Researcher: The target is a DUF2764 family protein from a Bacillota bacterium, possibly just one domain of it. The site spans helices near its N-terminus and neighboring loops, and the binder is a nanobody.

Target: MRNYFYTVAALETVRLGEKAPISEEKFLQFAEDTMDAKDYQVLLKSRWGLTEPTGSPFADRILSWEKELRLELAKARILKLDFDRAPVLPDSDGNYSLQEQVRAVMALDSPLDAERFLDNLRWSFLENMGACHFFDLEALVVYYLKLQLALRQEKFREELGRESFEKAYAAVSENFNMTTL

Starting nanobody: QVKLEESGGGSVQTGGSLRLTCAASGRTSGINAMGWFRQAPGKEREFVSGIRLEEGNAGYADSVKGRFTISRDNAKNTVDLQMNSLKPEDTAIYYCAAVPPGSLRSPGDGLGYWGQGTQVTVSS

Predicted complex (target, then binder):
Amino acid sequence: MRNYFYTVAALETVRLGEKAPISEEKFLQFAEDTMDAKDYQVLLKSRWGLTEPTGSPFADRILSWEKELRLELAKARILKLDFDRAPVLPDSDGNYSLQEQVRAVMALDSPLDAERFLDNLRWSFLENMGACHFFDLEALVVYYLKLQLALRQEKFREELGRESFEKAYAAVSENFNMTTL
Amino acid sequence: QVKLEESGGGSVQTGGSLRLTCAASGRTSGINAMGWFRQAPGKEREFVSGIRLEEGNAGYADSVKGRFTISRDNAKNTVDLQMNSLKPEDTAIYYCAAVPPGSLRSPGDGLGYWGQGTQVTVSS
Repeated sequence: MRNYFYTVAALETVRLGEKAPISEEKFLQFAEDTMDAKDYQVLLKSRWGLTEPTGSPFADRILSWEKELRLELAKARILKLDFDRAPVLPDSDGNYSLQEQVRAVMALDSPLDAERFLDNLRWSFLENMGACHFFDLEALVVYYLKLQLALRQEKFREELGRESFEKAYAAVSENFNMTTL
Repeated sequence: QVKLEESGGGSVQTGGSLRLTCAASGRTSGINAMGWFRQAPGKEREFVSGIRLEEGNAGYADSVKGRFTISRDNAKNTVDLQMNSLKPEDTAIYYCAAVPPGSLRSPGDGLGYWGQGTQVTVSS
């Protein structure tokens, strides 16, 4: 197992909703300088919205989960548009199934609140996936995916007057390909 | 500068326990993490365990999970490695490492501070 103690230890913690501690460019340069080249390529491919194999089953599982989330959102949106009487499809194998999460987000009145909900869901999934990863490639994958969420939220705050939803929505969409593509 | 001093090494029989301590001194504010590496004769230095000092998150190499526990005492600027159920394969020089306070502005600024090492010998 390859160890990235120094790389991880040098990075400041990312917190959702707060200013990102490092730019994407500086993070990737630092990662390139301190990581094995094969693992750095995995990191480069660990981006929200991508569906291509990363070279890591761990990263692939995270991105596949997000693809499933986007598929369930698309299904719920189609049903709402085509059948006004059809609710978001409830199905429960447990409290956190993607179908229940999609139902909850579809009930929100504000597209901005919906995007915040989805980012919190992505963040929570990352917390779960990274729970036992502290100084390895997987920890850096989780860090980078968290950084992407924080930078997306930071750009939204910088470009948004609180009065302009369309500007905020466009800025967020441009950074990540909105989950509801 | 940060200086690291290891203690607690020694010889023990298989199944025994040892506790290593690393004390950090000097400009210790801003150290993000401390950890332990080991080097057996003829092998490369390998990661054993690390801990983030503020958050307390600890990570372990697979070969030591369940047997070793890392802990920190931020008031004393120390990090301990409790090593239980020791095996001959754990025989090595154990090195403490710390990540310096610093900027990520310079490529290659990834080097940490290292102690001189302490020998751990586990006999059959």

What does substituting binder G50E do?

Modeller: All structures and binding effects here are computed, not measured. Numbering runs sequentially along each chain, without an antibody scheme. G50, in CDR2, grazes target F5 and F135. The predicted loss is large, and the mutant has no reliable pose. Glutamate probably crowds these rings and buries a charge.

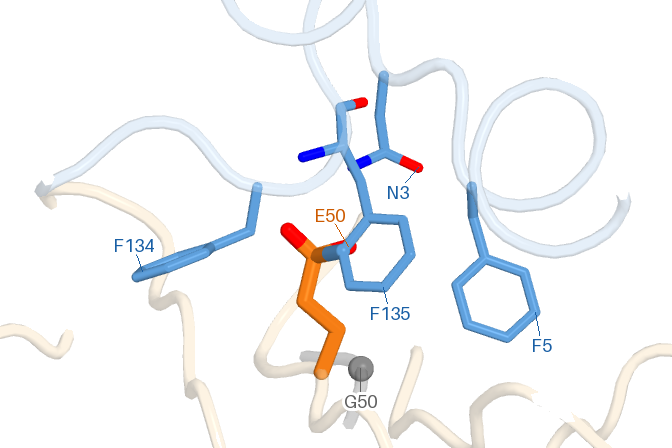
G50E, with the old residue in gray, the new in orange and target N3, F5, F134 and F135 in blue. Dashes in these pictures mark polar contacts in a single prediction; the text follows the consensus of the predictions, so the two can differ.

Researcher: What about I51W with N57V, also in CDR2?

Modeller: I51 skims target F135, and N57 rests against F134. Predicted binding is weaker. Both replacements keep those contacts. Binder R52 gains packing on target V8 but loses its hydrogen bond to the L11 backbone, while binder E54 bonds to target T13. The loop may shift, though neither substitution can be singled out.

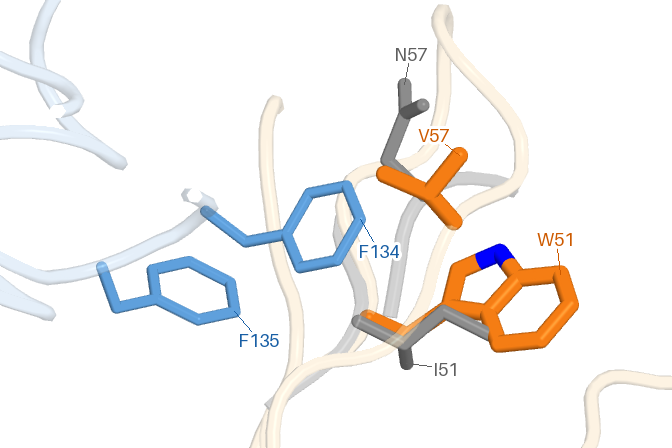
I51W and N57V beside target F134 and F135.

Researcher: And P100S in CDR3?

Modeller: P100 has no persistent target contact. Predicted binding is about unchanged. Serine has none either, and although binder P107 picks up target D33, the starting design remains the running best.

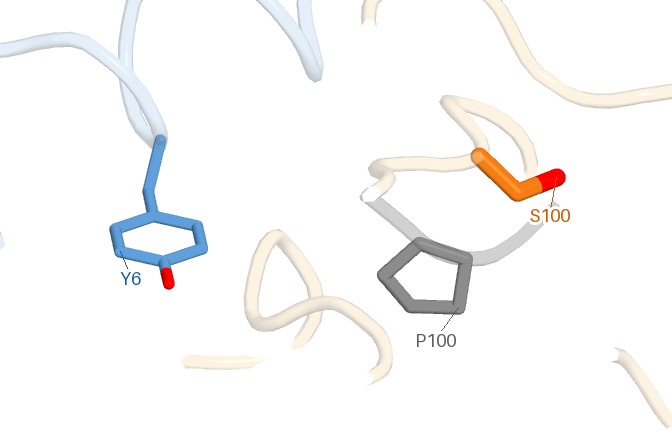
P100S near target Y6.

Researcher: What happens with G35K and G110S?

Modeller: G35, in CDR1, lightly touches target F5, while G110, in CDR3, has no lasting contact. The pair is computed to be strongly unfavorable, leaving no dependable pose. A long, charged lysine may not fit beside F5, but serine could also contribute.

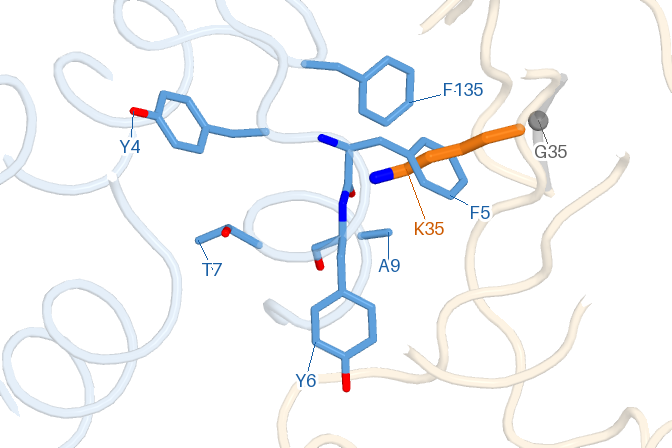
G35K laid onto the earlier pose, near target F5, Y6, A9 and F135.

Researcher: How does R52F fare?

Modeller: R52, in CDR2, hydrogen-bonds to the backbone of target V8 and L11 and lies against F135. The predicted effect is positive, and this mutant becomes the running best. F52 packs against V8, F134 and F135. The arginine's bonds go, as does one from binder E55 to target T13, so covering this hydrophobic patch with a ring seems worth more than those polar contacts.

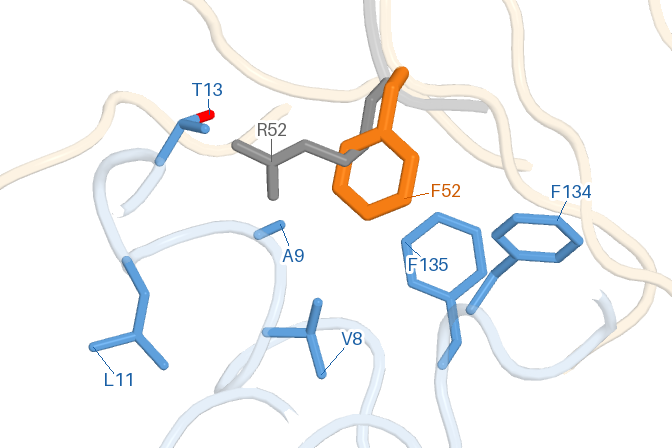
R52F among target V8, L11, F134 and F135.

Researcher: With F52 in place, what does G50Q do?

Modeller: G50 still just brushes target F5 and F135. Predicted binding is much weaker, with no trustworthy pose. Glutamine is neutral yet fares like glutamate, suggesting that charge alone is not the trouble and that space is tight.

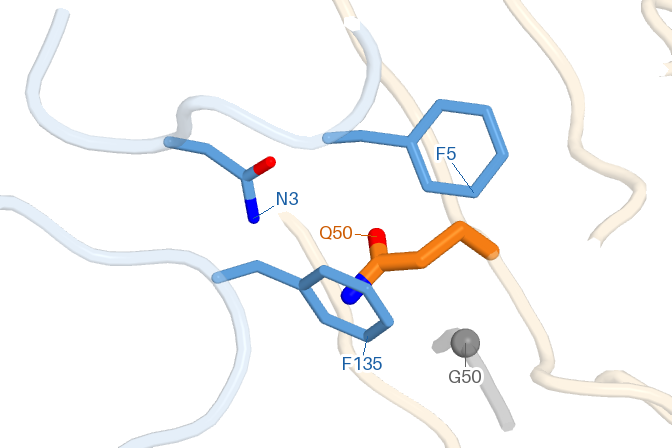
G50Q beside target N3, F5 and F135.

Researcher: What of V99I with R105Y in CDR3?

Modeller: V99 sits against target Y6, A9 and A10, and R105 grazes Y6, F30 and T34. Together they give a predicted loss. I99 keeps the valine's contacts and adds F5, while Y105 only skims Y6 and F30. These contacts do not explain the decline.

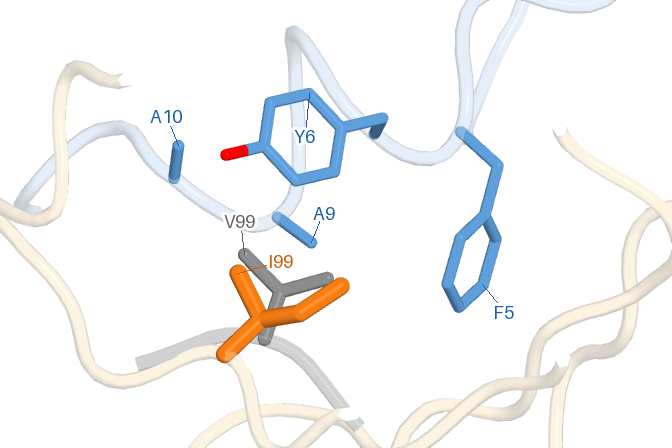
V99I against target F5, Y6, A9 and A10.

Researcher: And V99W with L104M?

Modeller: V99 has those same partners, and L104, also in CDR3, lies on target A10, I22 and F30. The predicted effect is strongly negative, and no reliable pose emerges. Tryptophan may be too bulky against the helix, though its effect cannot be separated from methionine's.

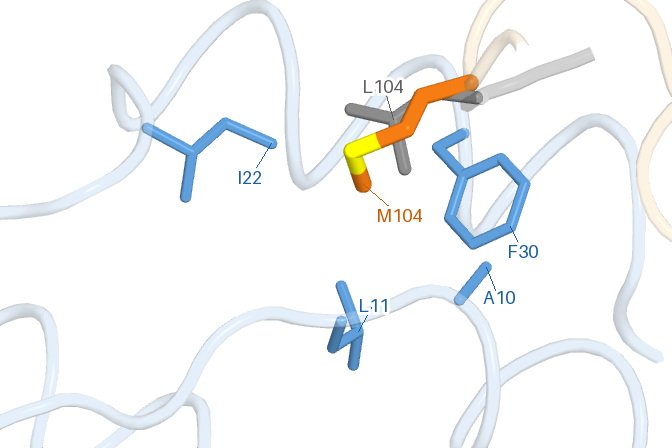
L104M near target A10, L11, I22 and F30.

Researcher: What does P100S do in the F52 background?

Modeller: Here P100 lightly touches target A9 and A10. The substitution is computed to be favorable and joins the running best. S100 has no stable contact, but its neighbors rearrange. Binder L104 leaves target A10, I22 and F30 for P21, the backbone of binder R105 hydrogen-bonds to target K26, and binder P107 gains target L11. Removing proline's constraint may let CDR3 settle differently. The same substitution is neutral alongside R52, so its value appears to depend on context.

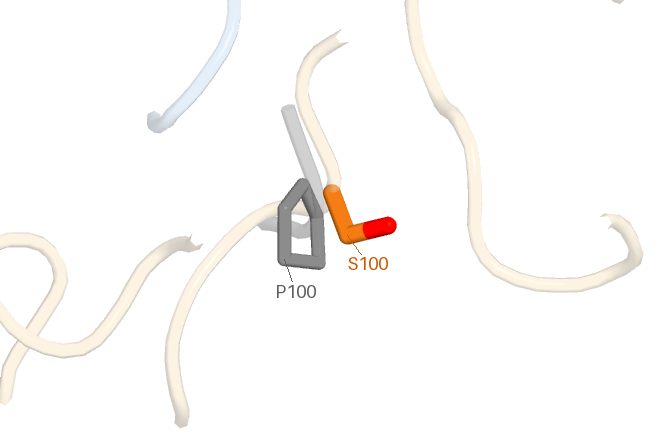
P100S, with no target residue close enough to draw.

Researcher: How about L111F?

Modeller: L111, in CDR3, grazes target Y6. There is no clear predicted change, so leucine stays. The ring finds no consistent partner, and the loop's new contacts with target P21, K26 and L11 disappear, apparently at little cost.

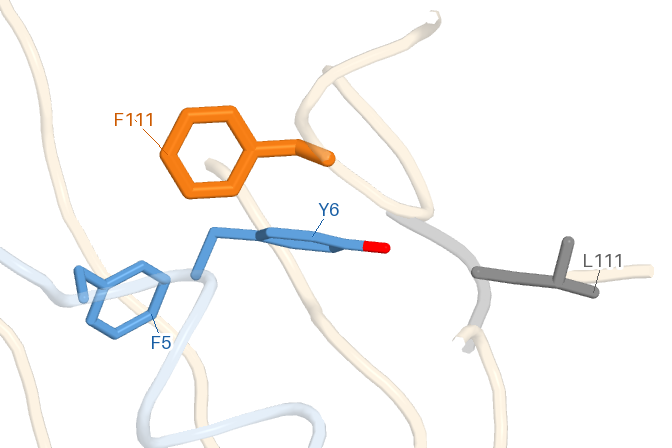
L111F near target F5 and Y6, with the old binder laid onto the new pose.

Researcher: And G110T?

Modeller: The G110 backbone now hydrogen-bonds to target Y6. The predicted effect is neutral, and glycine is retained. Threonine keeps the bond and adds packing on Y6 and A10, but binder P107 loses target L11, which may offset that.

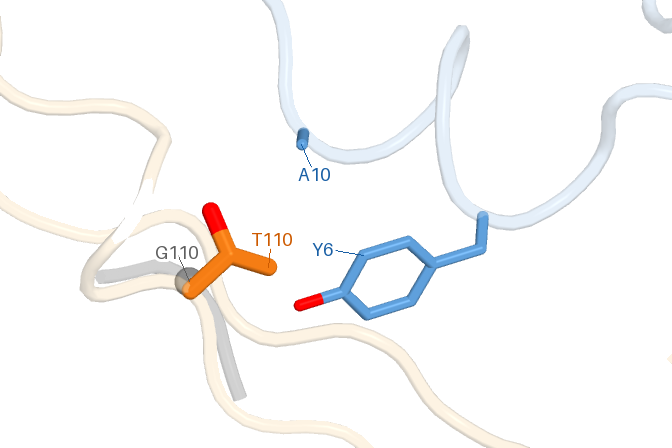
G110T beside target Y6 and A10.

Researcher: What does P107W do?

Modeller: P107 nestles against target L11, I22 and F30. Predicted binding stays about level, so the running best stands. W107 lies on target Y6 and T34 instead, and binder L104 moves from P21 back to I22 and F30. Binder G110 loses its bond to Y6. The loop seems to trade one hydrophobic occupant of the patch for another.

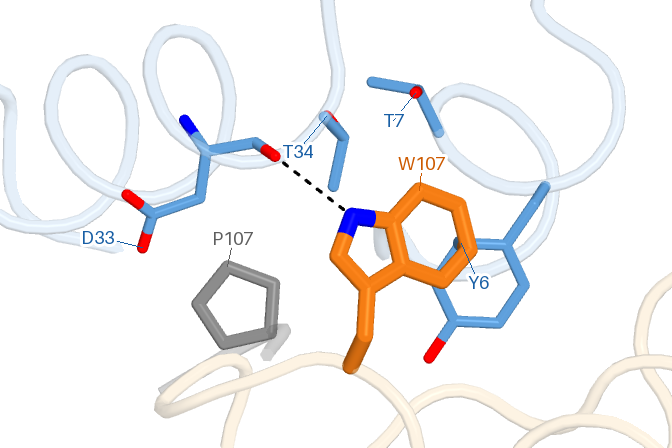
P107W near target Y6, D33 and T34, with the old binder laid onto the new pose.

Researcher: And P107G together with L111F?

Modeller: P107 covers that same patch, and L111 brushes target Y6. Neither a gain nor a loss is predicted, and the pair is not kept. G107 only skims target K26, and F111 skims Y6. Binder L104 exchanges target P21 for L11, perhaps compensating for the missing proline.

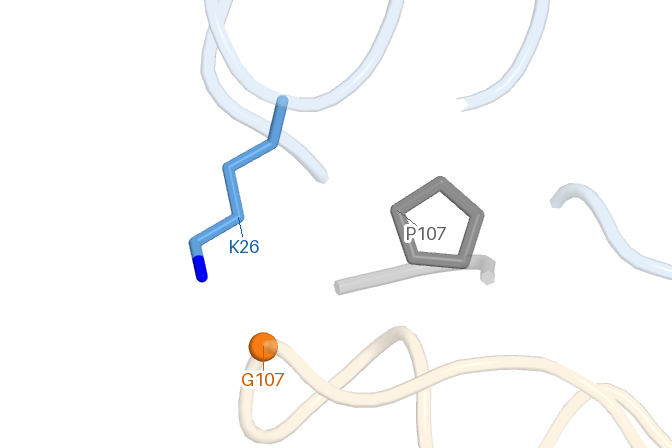
P107G near target K26, with the old binder laid onto the new pose.

Researcher: What about S103V with L104Q?

Modeller: S103 has no sustained contact, and L104 rests on target E12 and P21. The pair brings a predicted gain and is carried forward. V103 packs against target L11, I22 and F30, while Q104 has no regular partner. Binder L111 gains packing on Y6, P107 gives up L11 and I22, and R105 loses its bond to K26. Valine plausibly suits the hydrophobic patch while glutamine tolerates solvent, but neither substitution appears alone.

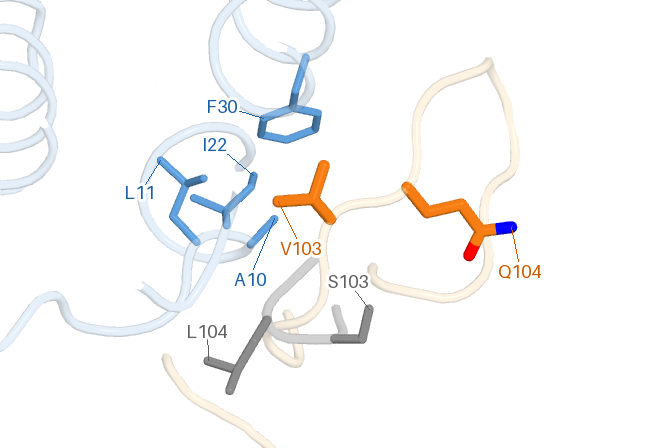
S103V and L104Q near target A10, L11, I22 and F30, with the old binder laid onto the new pose.

Researcher: What does G35Y do?

Modeller: G35 makes only glancing contact with target F5. It is computed to be highly unfavorable, with no dependable pose, so glycine stays. As with the lysine mutant, the likely problem is a large side chain where F5 needs room.

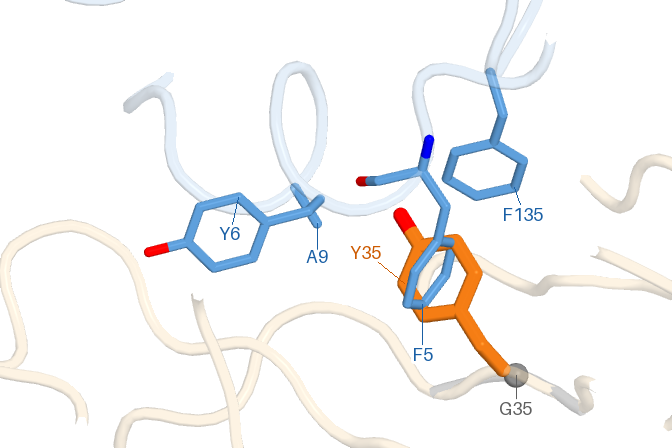
G35Y laid onto the earlier pose, near target F5, Y6, A9 and F135.

Researcher: Which design is best overall?

Modeller: The one carrying R52F, P100S, S103V and L104Q. Its predicted binding is much stronger than the starting design's, and its modelled interface is confident.

Final nanobody: QVKLEESGGGSVQTGGSLRLTCAASGRTSGINAMGWFRQAPGKEREFVSGIFLEEGNAGYADSVKGRFTISRDNAKNTVDLQMNSLKPEDTAIYYCAAVSPGVQRSPGDGLGYWGQGTQVTVSS

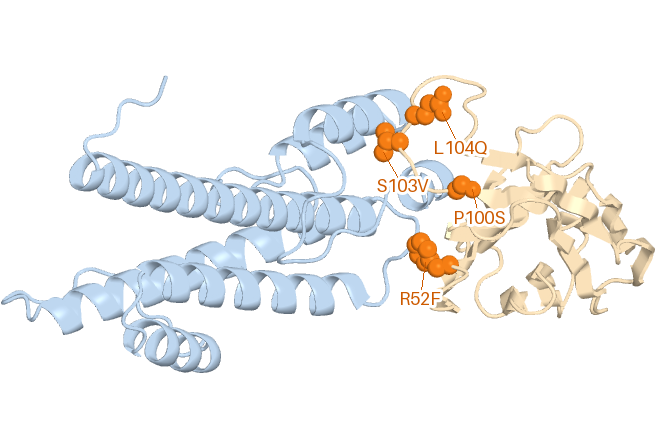
The final complex, with the target pale blue, the binder pale orange and the changed side chains as orange spheres.

Researcher: So what does this target want from a binder?

Modeller: The predictions favor a largely hydrophobic face. Binder A33, F37 and F47 surround target F5, and an aromatic ring at binder position 52 covers V8, F134 and F135, with binder N57 also against F134. Compact V99 lies along target F5, Y6, A9 and A10, and binder L111 meets Y6. A nonpolar CDR3 side chain, here V103, covers target L11, I22 and F30, while binder P101 rests on E12. Binder N32 and the G102 backbone hydrogen-bond to the target backbone at A9 and A10, respectively.

With F52 present, the predictions prefer serine to proline at binder position 100, and they tolerate the changes tried at 107 and 111, as well as threonine at 110. They favor keeping glycine at 35 and 50, where long or bulky side chains are the main thing to avoid. Enlarging V99 also looks risky, although that evidence comes only from paired substitutions.